The target is a NIPSNAP domain-containing protein from Roseobacteraceae.

Target sequence: MITCFLKYEIDPAKVADFEIYAKAWIHNINCMGGTHHGYWLPSEGPSDLAWCAFSFPSLADYETYRVEMETDPGCIAAYDHSERTKCIRRWDRHFTRPVLTGESPADLGLM

Starting minibinder sequence: SNPKDEAFYRELKENPAVFLISLGLAIKMAKSDDPEIRETAKEILRILANAGKNPEKAGREAARLMRKLSKLIAEKEGYKPYQ

Predicted complex (target, then binder):
Amino acid sequence: MITCFLKYEIDPAKVADFEIYAKAWIHNINCMGGTHHGYWLPSEGPSDLAWCAFSFPSLADYETYRVEMETDPGCIAAYDHSERTKCIRRWDRHFTRPVLTGESPADLGLM
Amino acid sequence: SNPKDEAFYRELKENPAVFLISLGLAIKMAKSDDPEIRETAKEILRILANAGKNPEKAGREAARLMRKLSKLIAEKEGYKPYQ
């Protein structure tokens, strides 16, 4: 199993647009062979930082998903939404090997 | 019917965020300089505007055309989703 963490630098004036993006992406990943663990939006702390995480069974499964997302209508629409609203200023992806202590994000249904 | 068309129709019906961003995409692409993209997007909007008493039929056809539109955009516009 591999888990991808994304850190987002967002426009604080456009958190509502980012939340729409997030809700769409939770469904996109879950429909395309992944398990989405959710988004974490600003609450108390920096107004411009958000995170999400999702997992795939392997890097090979992730690569298959990456090819399919290029034509997927939900993924294309989400990309267009972010480009039109400019809610995302910058992002980083971090691929990790999870260590789960008796549970996994997938087992918890964090979607 | 195509299983992927049915899956996307269900997603549009059951997920307001996906429906909203898909509508936004169709509105933008109805103004595209590419005639195939533009006419496909206009047809999606026409179908939704004329759904009337058969919204399920309109929704299924819109979902099929949204999948067609997305393939055209990927081929011609160079959109690169990054998640």
């Amino acid at each position: 199993m591999i888990t991808c963490f994304l850190k987002y630098e967002i426009d604080p004036a456009k958190v509502a647009d980012f939340e729409i993006y997030a809700k769409a992406w939770i469904h996109n990943i879950n429909c395309m062979g992944g398990t989405h663990h959710g988004y974490w939006l600003p609450s108390e702390g920096p107004s411009d930082l958000a995170w999400c995480a999702f997992s795939f069974p392997s890097l090979a499964d992730y690569e298959t998903y990456r090819v399919e997302m290029e034509t997927d209508p939900g993924c294309i629409a989400a990309y267009d939404h972010s480009e039109r609203t400019k809610c995302i200023r910058r992002w980083d992806r971090h691929f990790t090997r999870p260590v789960l202590t008796g549970e996994s994000p997938a087992d918890l249904g964090l979607m | 019917s195509n299983p992927k068309d049915e899956a996307f129709y269900r997603e549009l019906k059951e997920n307001p965020a996906v429906f909203l961003i898909s509508l936004g995409l169709a509105i933008k692409m109805a103004k595209s300089d590419d005639p195939e993209i533009r006419e496909t997007a206009k047809e999606i909007l026409r179908i939704l505007a004329n759904a009337g008493k058969n919204p399920e039929k309109a929704g299924r056809e819109a979902a099929r055309l949204m999948r067609k539109l997305s393939k055209l955009i990927a081929e011609k516009e160079g959109y690169k989703p990054y998640q």

Every structure and outcome described here was computed, and none rests on a binding measurement.

The first round mutated the binder's Pro81 to Met, and the variant ranked lower than its parent, the starting design. Proline, in the C-terminal loop, had rested against the target's Cys75, Ile76 and Tyr79. Methionine kept these contacts, reached target Met69 and Glu70, and formed a backbone hydrogen bond to Arg66. Elsewhere, binder Glu11 gained a hydrogen bond to target His27, while binder Ser70 left target Ile76. Proline's rigidity may have mattered more than the added reach.

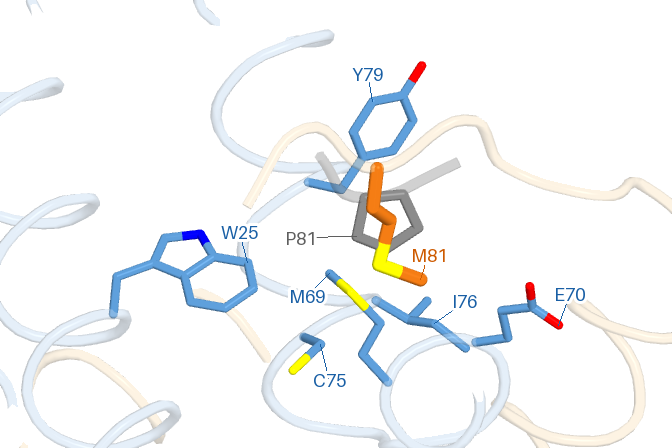
Pro81 to Met, with the old side chain in gray, the new one in orange, and target residues including Met69, Cys75, Ile76 and Tyr79 in blue. These views use one predicted model apiece and draw its polar contacts as dashes; the text counts only contacts that most of the models share.

In round two, Leu20 to Pro ranked far lower. The leucine, in the binder's second helix, had made a hydrophobic contact with target Ile20, but the variant could not be placed reliably on the target. Proline has no backbone amide hydrogen to donate and probably disturbed the helix.

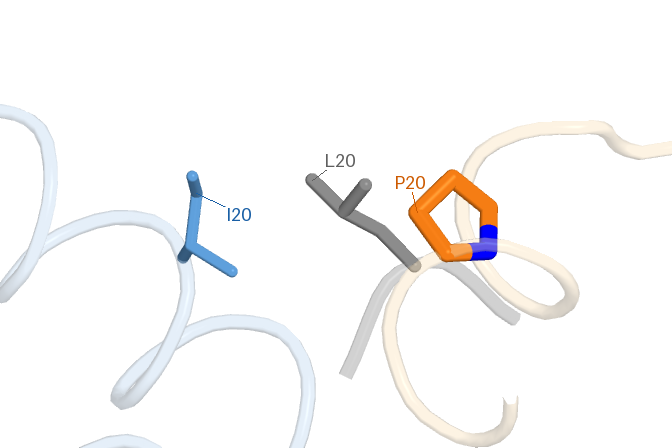
Leu20 to Pro, overlaid on the parent's pose beside target Ile20.

Round three mutated Lys80 to Phe in the binder's terminal loop, and the design fell far below the parent. The lysine had only grazed target Tyr79, yet the variant had no dependable binding mode. So faint a contact did not explain the drop.

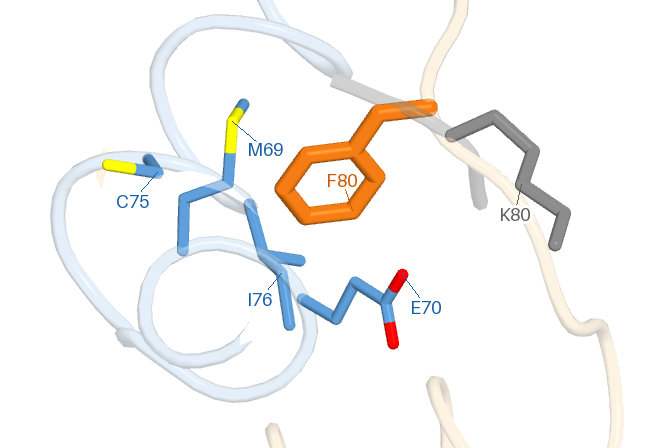
Lys80 to Phe near target Met69, Glu70, Cys75 and Ile76.

Ile21 to Val, in round four, ranked higher and became the parent. Both side chains lay against the target's Ala77, Ala78 and His81 from the binder's second helix. Valine is one carbon smaller and may have fitted this helical surface more comfortably, although the unchanged contacts left the reason open.

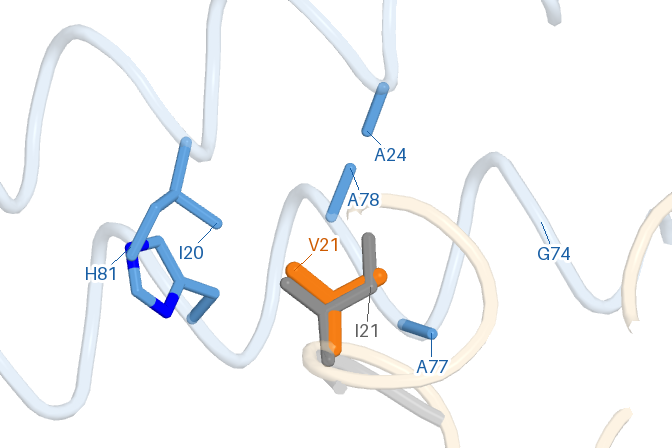
Ile21 to Val among target residues including Ala77, Ala78 and His81.

Round five mutated Leu25 to Ile, one turn further along the same helix, and the result ranked far lower. Leucine had covered target Ala77 and Asp80, whereas the isoleucine variant found no convincing position on the target. Isoleucine branches closer to the backbone, so shape was a likelier cause than hydrophobicity.

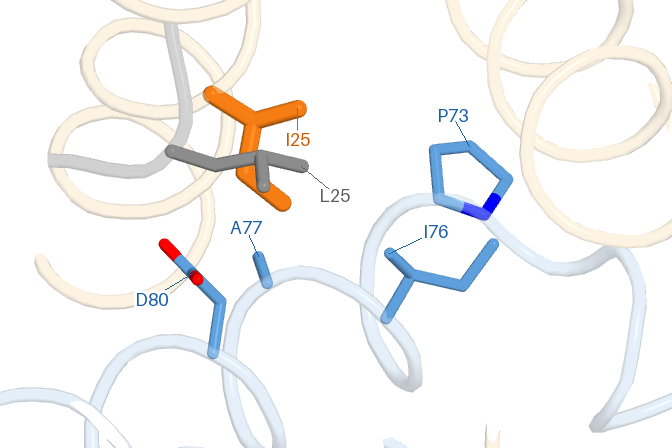
Leu25 to Ile beside target Pro73, Ile76, Ala77 and Asp80.

A far lower ranking followed Tyr82 to Gly in round six. This loop tyrosine had hydrogen-bonded to target Tyr21, pressed against Tyr79 and Trp91, and made a backbone hydrogen bond to Arg93. Glycine merely brushed the site, and the binder's own Tyr79 stopped packing against target Asp80. The mutation probably both emptied an aromatic niche and loosened the loop.

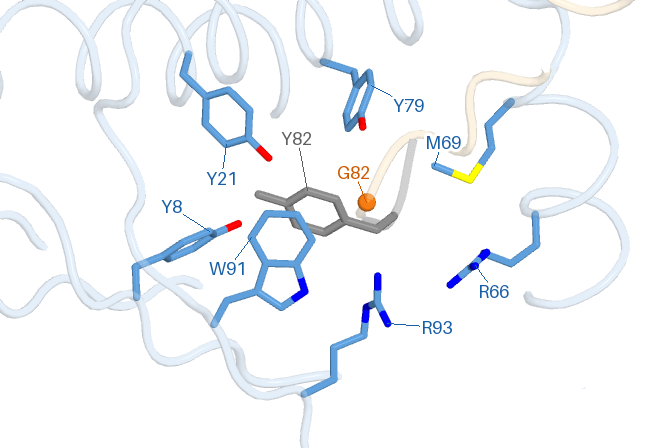
Tyr82 to Gly amid target residues including Tyr21, Tyr79, Trp91 and Arg93.

In round seven the binder's terminal residue was mutated, Gln83 to Trp, and the design ranked lower. Glutamine had hydrogen-bonded to the target's Tyr8, Tyr21 and Tyr39 while lying against Trp25. Tryptophan kept the Tyr21 bond, the Trp25 contact and a backbone bond to Tyr65, and packed against Leu6, Tyr8, Phe54 and Trp91. However, the bonds to Tyr8 and Tyr39 disappeared, as did that between binder Tyr82 and target Tyr21. This aromatic pocket seemed to prefer a polar partner for its hydroxyl groups over extra bulk.

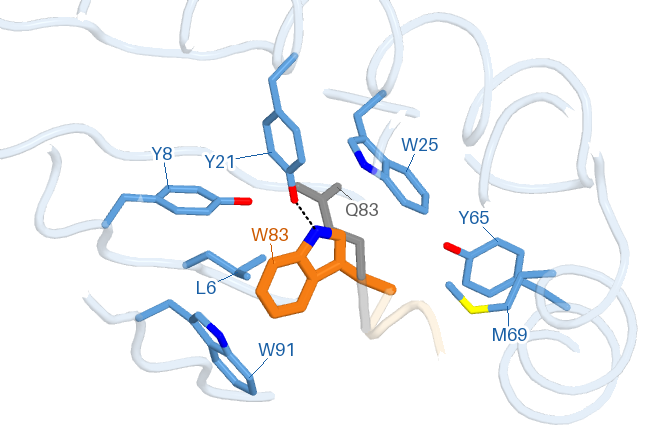
Gln83 to Trp among target residues including Leu6, Tyr8, Tyr21, Trp25 and Trp91.

Ser70 to Ala, in the binder's fourth helix, left the ranking about level in round eight, and the parent was retained. Either residue touched target Pro73, suggesting that the hydroxyl added little.

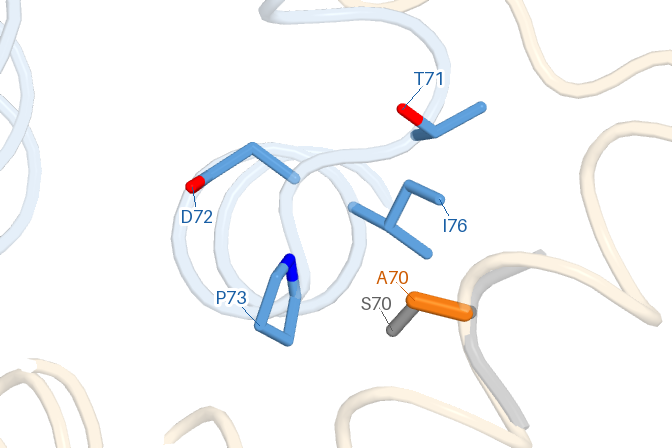
Ser70 to Ala beside target Thr71, Asp72, Pro73 and Ile76.

Round nine mutated Ile73 to Met in the same helix, which ranked far lower. Methionine still met target Ile76, but contacts in the terminal loop changed. Binder Pro81 gained a backbone hydrogen bond to target Arg66. Binder Tyr82 exchanged its bond to target Tyr21 for one to Glu83 and touched Ile88, while binder Tyr79 lost its hold on target Asp80. The stiffer isoleucine may have helped keep the loop in place.

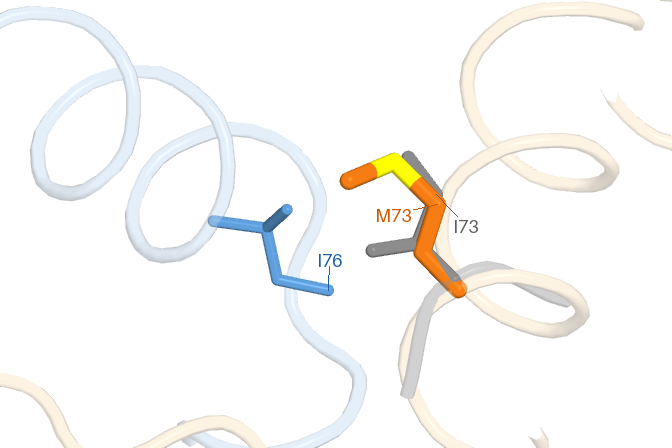
Ile73 to Met against target Ile76.

With Phe8 to Val in round ten, the design ranked lower. Both residues contacted target Pro73 from the binder's first helix. Aromatic faces stack well against proline rings, and the smaller valine probably covered this one less effectively.

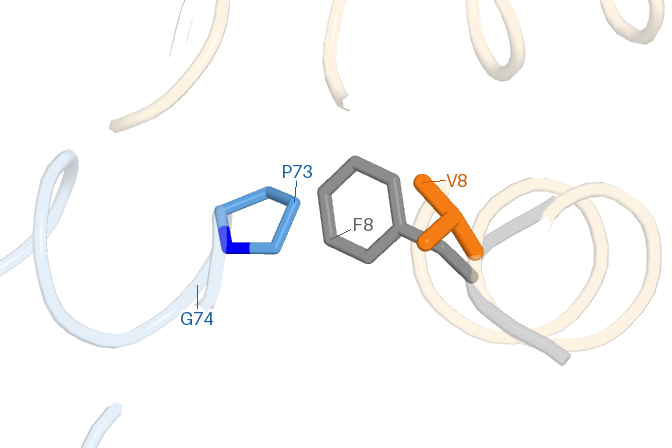
Phe8 to Val next to target Pro73 and Gly74.

Round eleven mutated Pro81 to Phe, and the variant placed below the parent. Phenylalanine preserved the proline's contacts with target Trp25, Met69, Ile76 and Tyr79, adding Glu70, Cys75 and a backbone hydrogen bond to Arg66. Binder Tyr82, however, lost its bond to target Tyr21. As with methionine, a wider footprint apparently could not replace proline's compact, constrained ring.

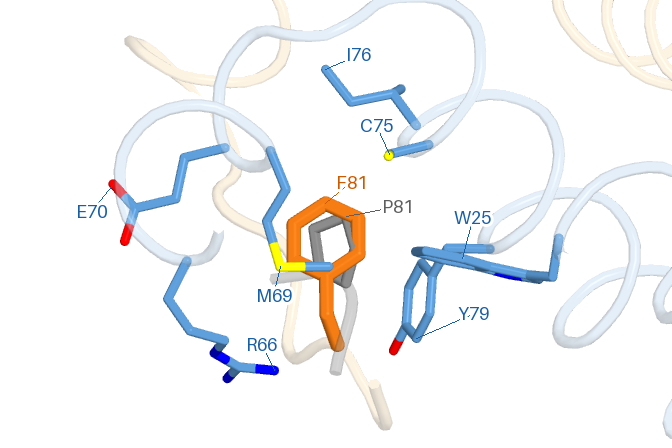
Pro81 to Phe among target residues including Trp25, Arg66, Met69, Ile76 and Tyr79.

In round twelve, Lys80 to Phe was made on the Val21 parent and ranked far lower. This time the complex could be modelled, with phenylalanine, like lysine, only skimming target Tyr79. Binder Gln83 gained a backbone hydrogen bond to target Arg66, but binder Tyr79 lost its hydrogen bond to target Asp80. In both backgrounds, replacing the charged side chain with a hydrophobic ring may have unsettled the loop.

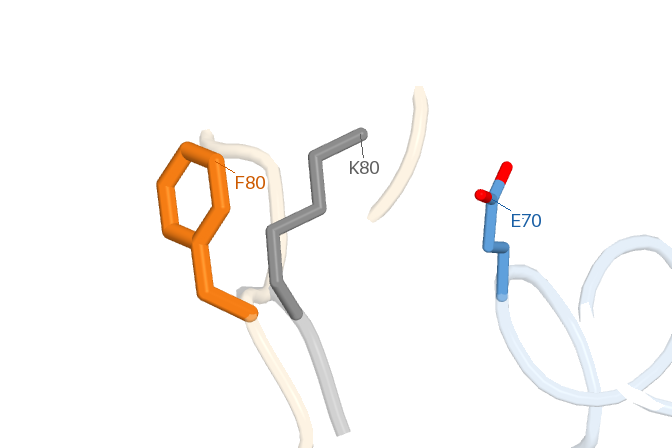
Lys80 to Phe near target Glu70.

The mutation in round thirteen, Phe8 to Asn, ranked far lower. Asparagine still touched target Pro73, but its small polar amide presumably suited that nonpolar ring poorly. The series of phenylalanine, valine and asparagine pointed to a preference for a broad hydrophobic surface here.

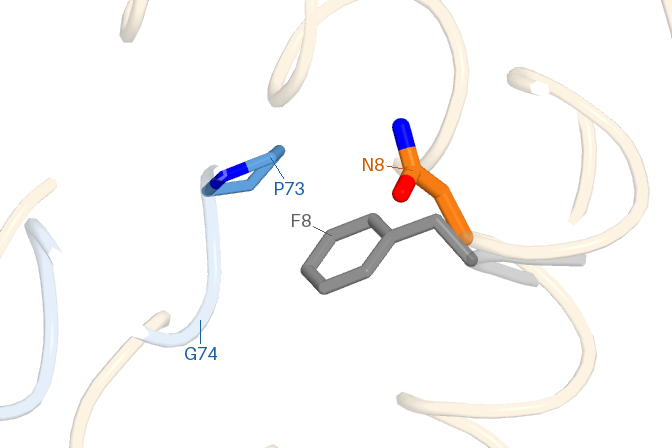
Phe8 to Asn next to target Pro73 and Gly74.

Round fourteen mutated Glu11 to Arg in the first helix, and this design ranked higher, becoming the parent. Glutamate had simply lain against target Cys31. Arginine kept that contact, hydrogen-bonded to target Asn28 and formed a salt bridge with Asp72. Binder Phe8 also reached target Gly74, and binder Ser70 hydrogen-bonded to the backbone of target Thr71. Exchanging a negative charge for a long, positive side chain near an aspartate plausibly explained the gain.

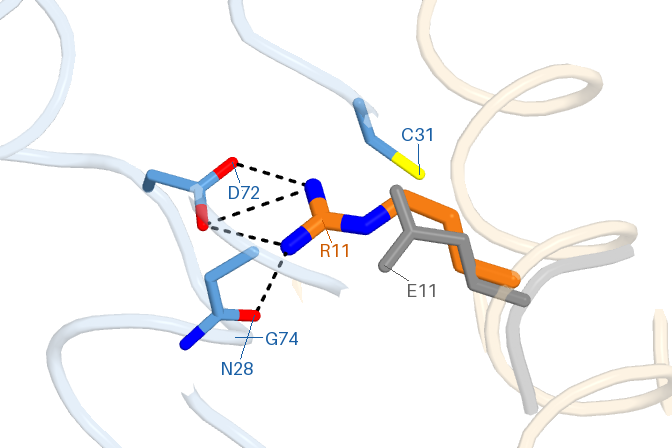
Glu11 to Arg with target Asn28, Cys31, Asp72 and Gly74.

Ser70 to Ala, made on the Arg11 parent in round fifteen, ranked about the same and was not adopted. Alanine stayed against target Pro73 but gave up the Ile76 contact and the hydrogen bond to the Thr71 backbone. Neither appeared to contribute much.

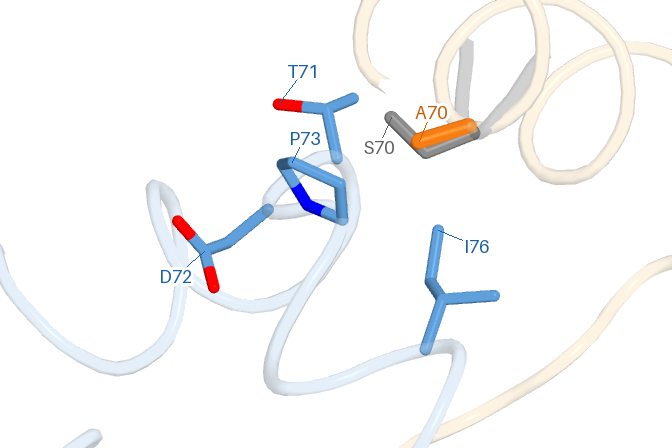
Ser70 to Ala alongside target Thr71, Asp72, Pro73 and Ile76.

In round sixteen, Ser70 to Arg ranked far lower. Serine had sat close against target Thr71, Pro73 and Ile76, and with arginine no trustworthy complex emerged. Since alanine was tolerated, crowding was a likelier cause than loss of the hydroxyl.

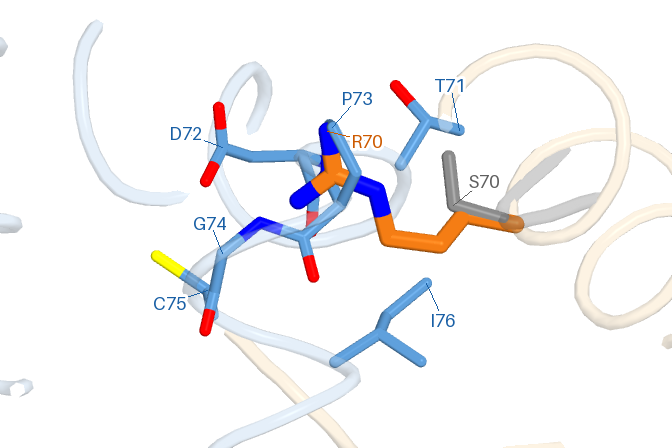
Ser70 to Arg, overlaid on the parent's pose beside target Thr71 through Ile76.

The best design was that of round fourteen, carrying Ile21 to Val and Glu11 to Arg. It ranked far higher than the start, and its interface was predicted with confidence.

Final sequence: SNPKDEAFYRRLKENPAVFLVSLGLAIKMAKSDDPEIRETAKEILRILANAGKNPEKAGREAARLMRKLSKLIAEKEGYKPYQ

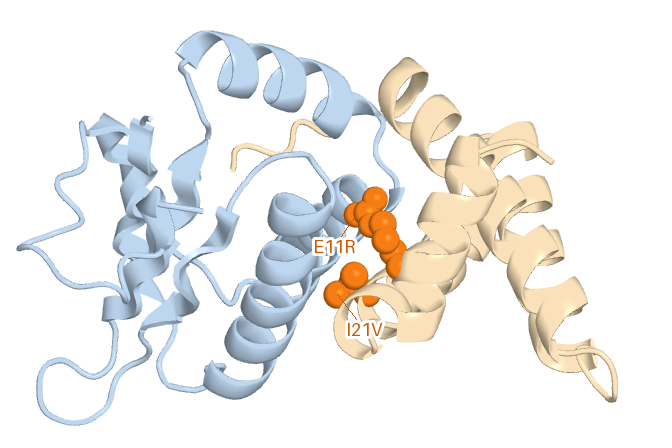
The final complex, with the target in pale blue, the binder in pale orange, and the mutated Arg11 and Val21 side chains as orange spheres.

Against this target, the predictions favor close-fitting side chains around the helix running from Pro73 to His81. That means an aromatic ring at binder position 8 over Pro73, valine at 21 against Ala77 and Ala78, leucine at 25, isoleucine at 73 against Ile76, and a small residue at 70. They also favor arginine at binder position 11, within reach of target Asn28 and Asp72. Binder Asn15, hydrogen-bonded to target His27, and binder Lys28, paired with target Asp80, contributed contacts but were never varied.

In the binder's terminal loop, the predictions favor lysine at 80, proline at 81, tyrosine at 82 and glutamine at 83, preserving hydrogen bonds to target Tyr8 and Tyr21 and from binder Tyr79 to target Asp80. They disfavor proline at binder position 20, smaller or polar residues at 8, a long side chain at 70, glycine at 82, and bulky hydrophobic replacements at 80, 81 or 83, even where these touch more of the target.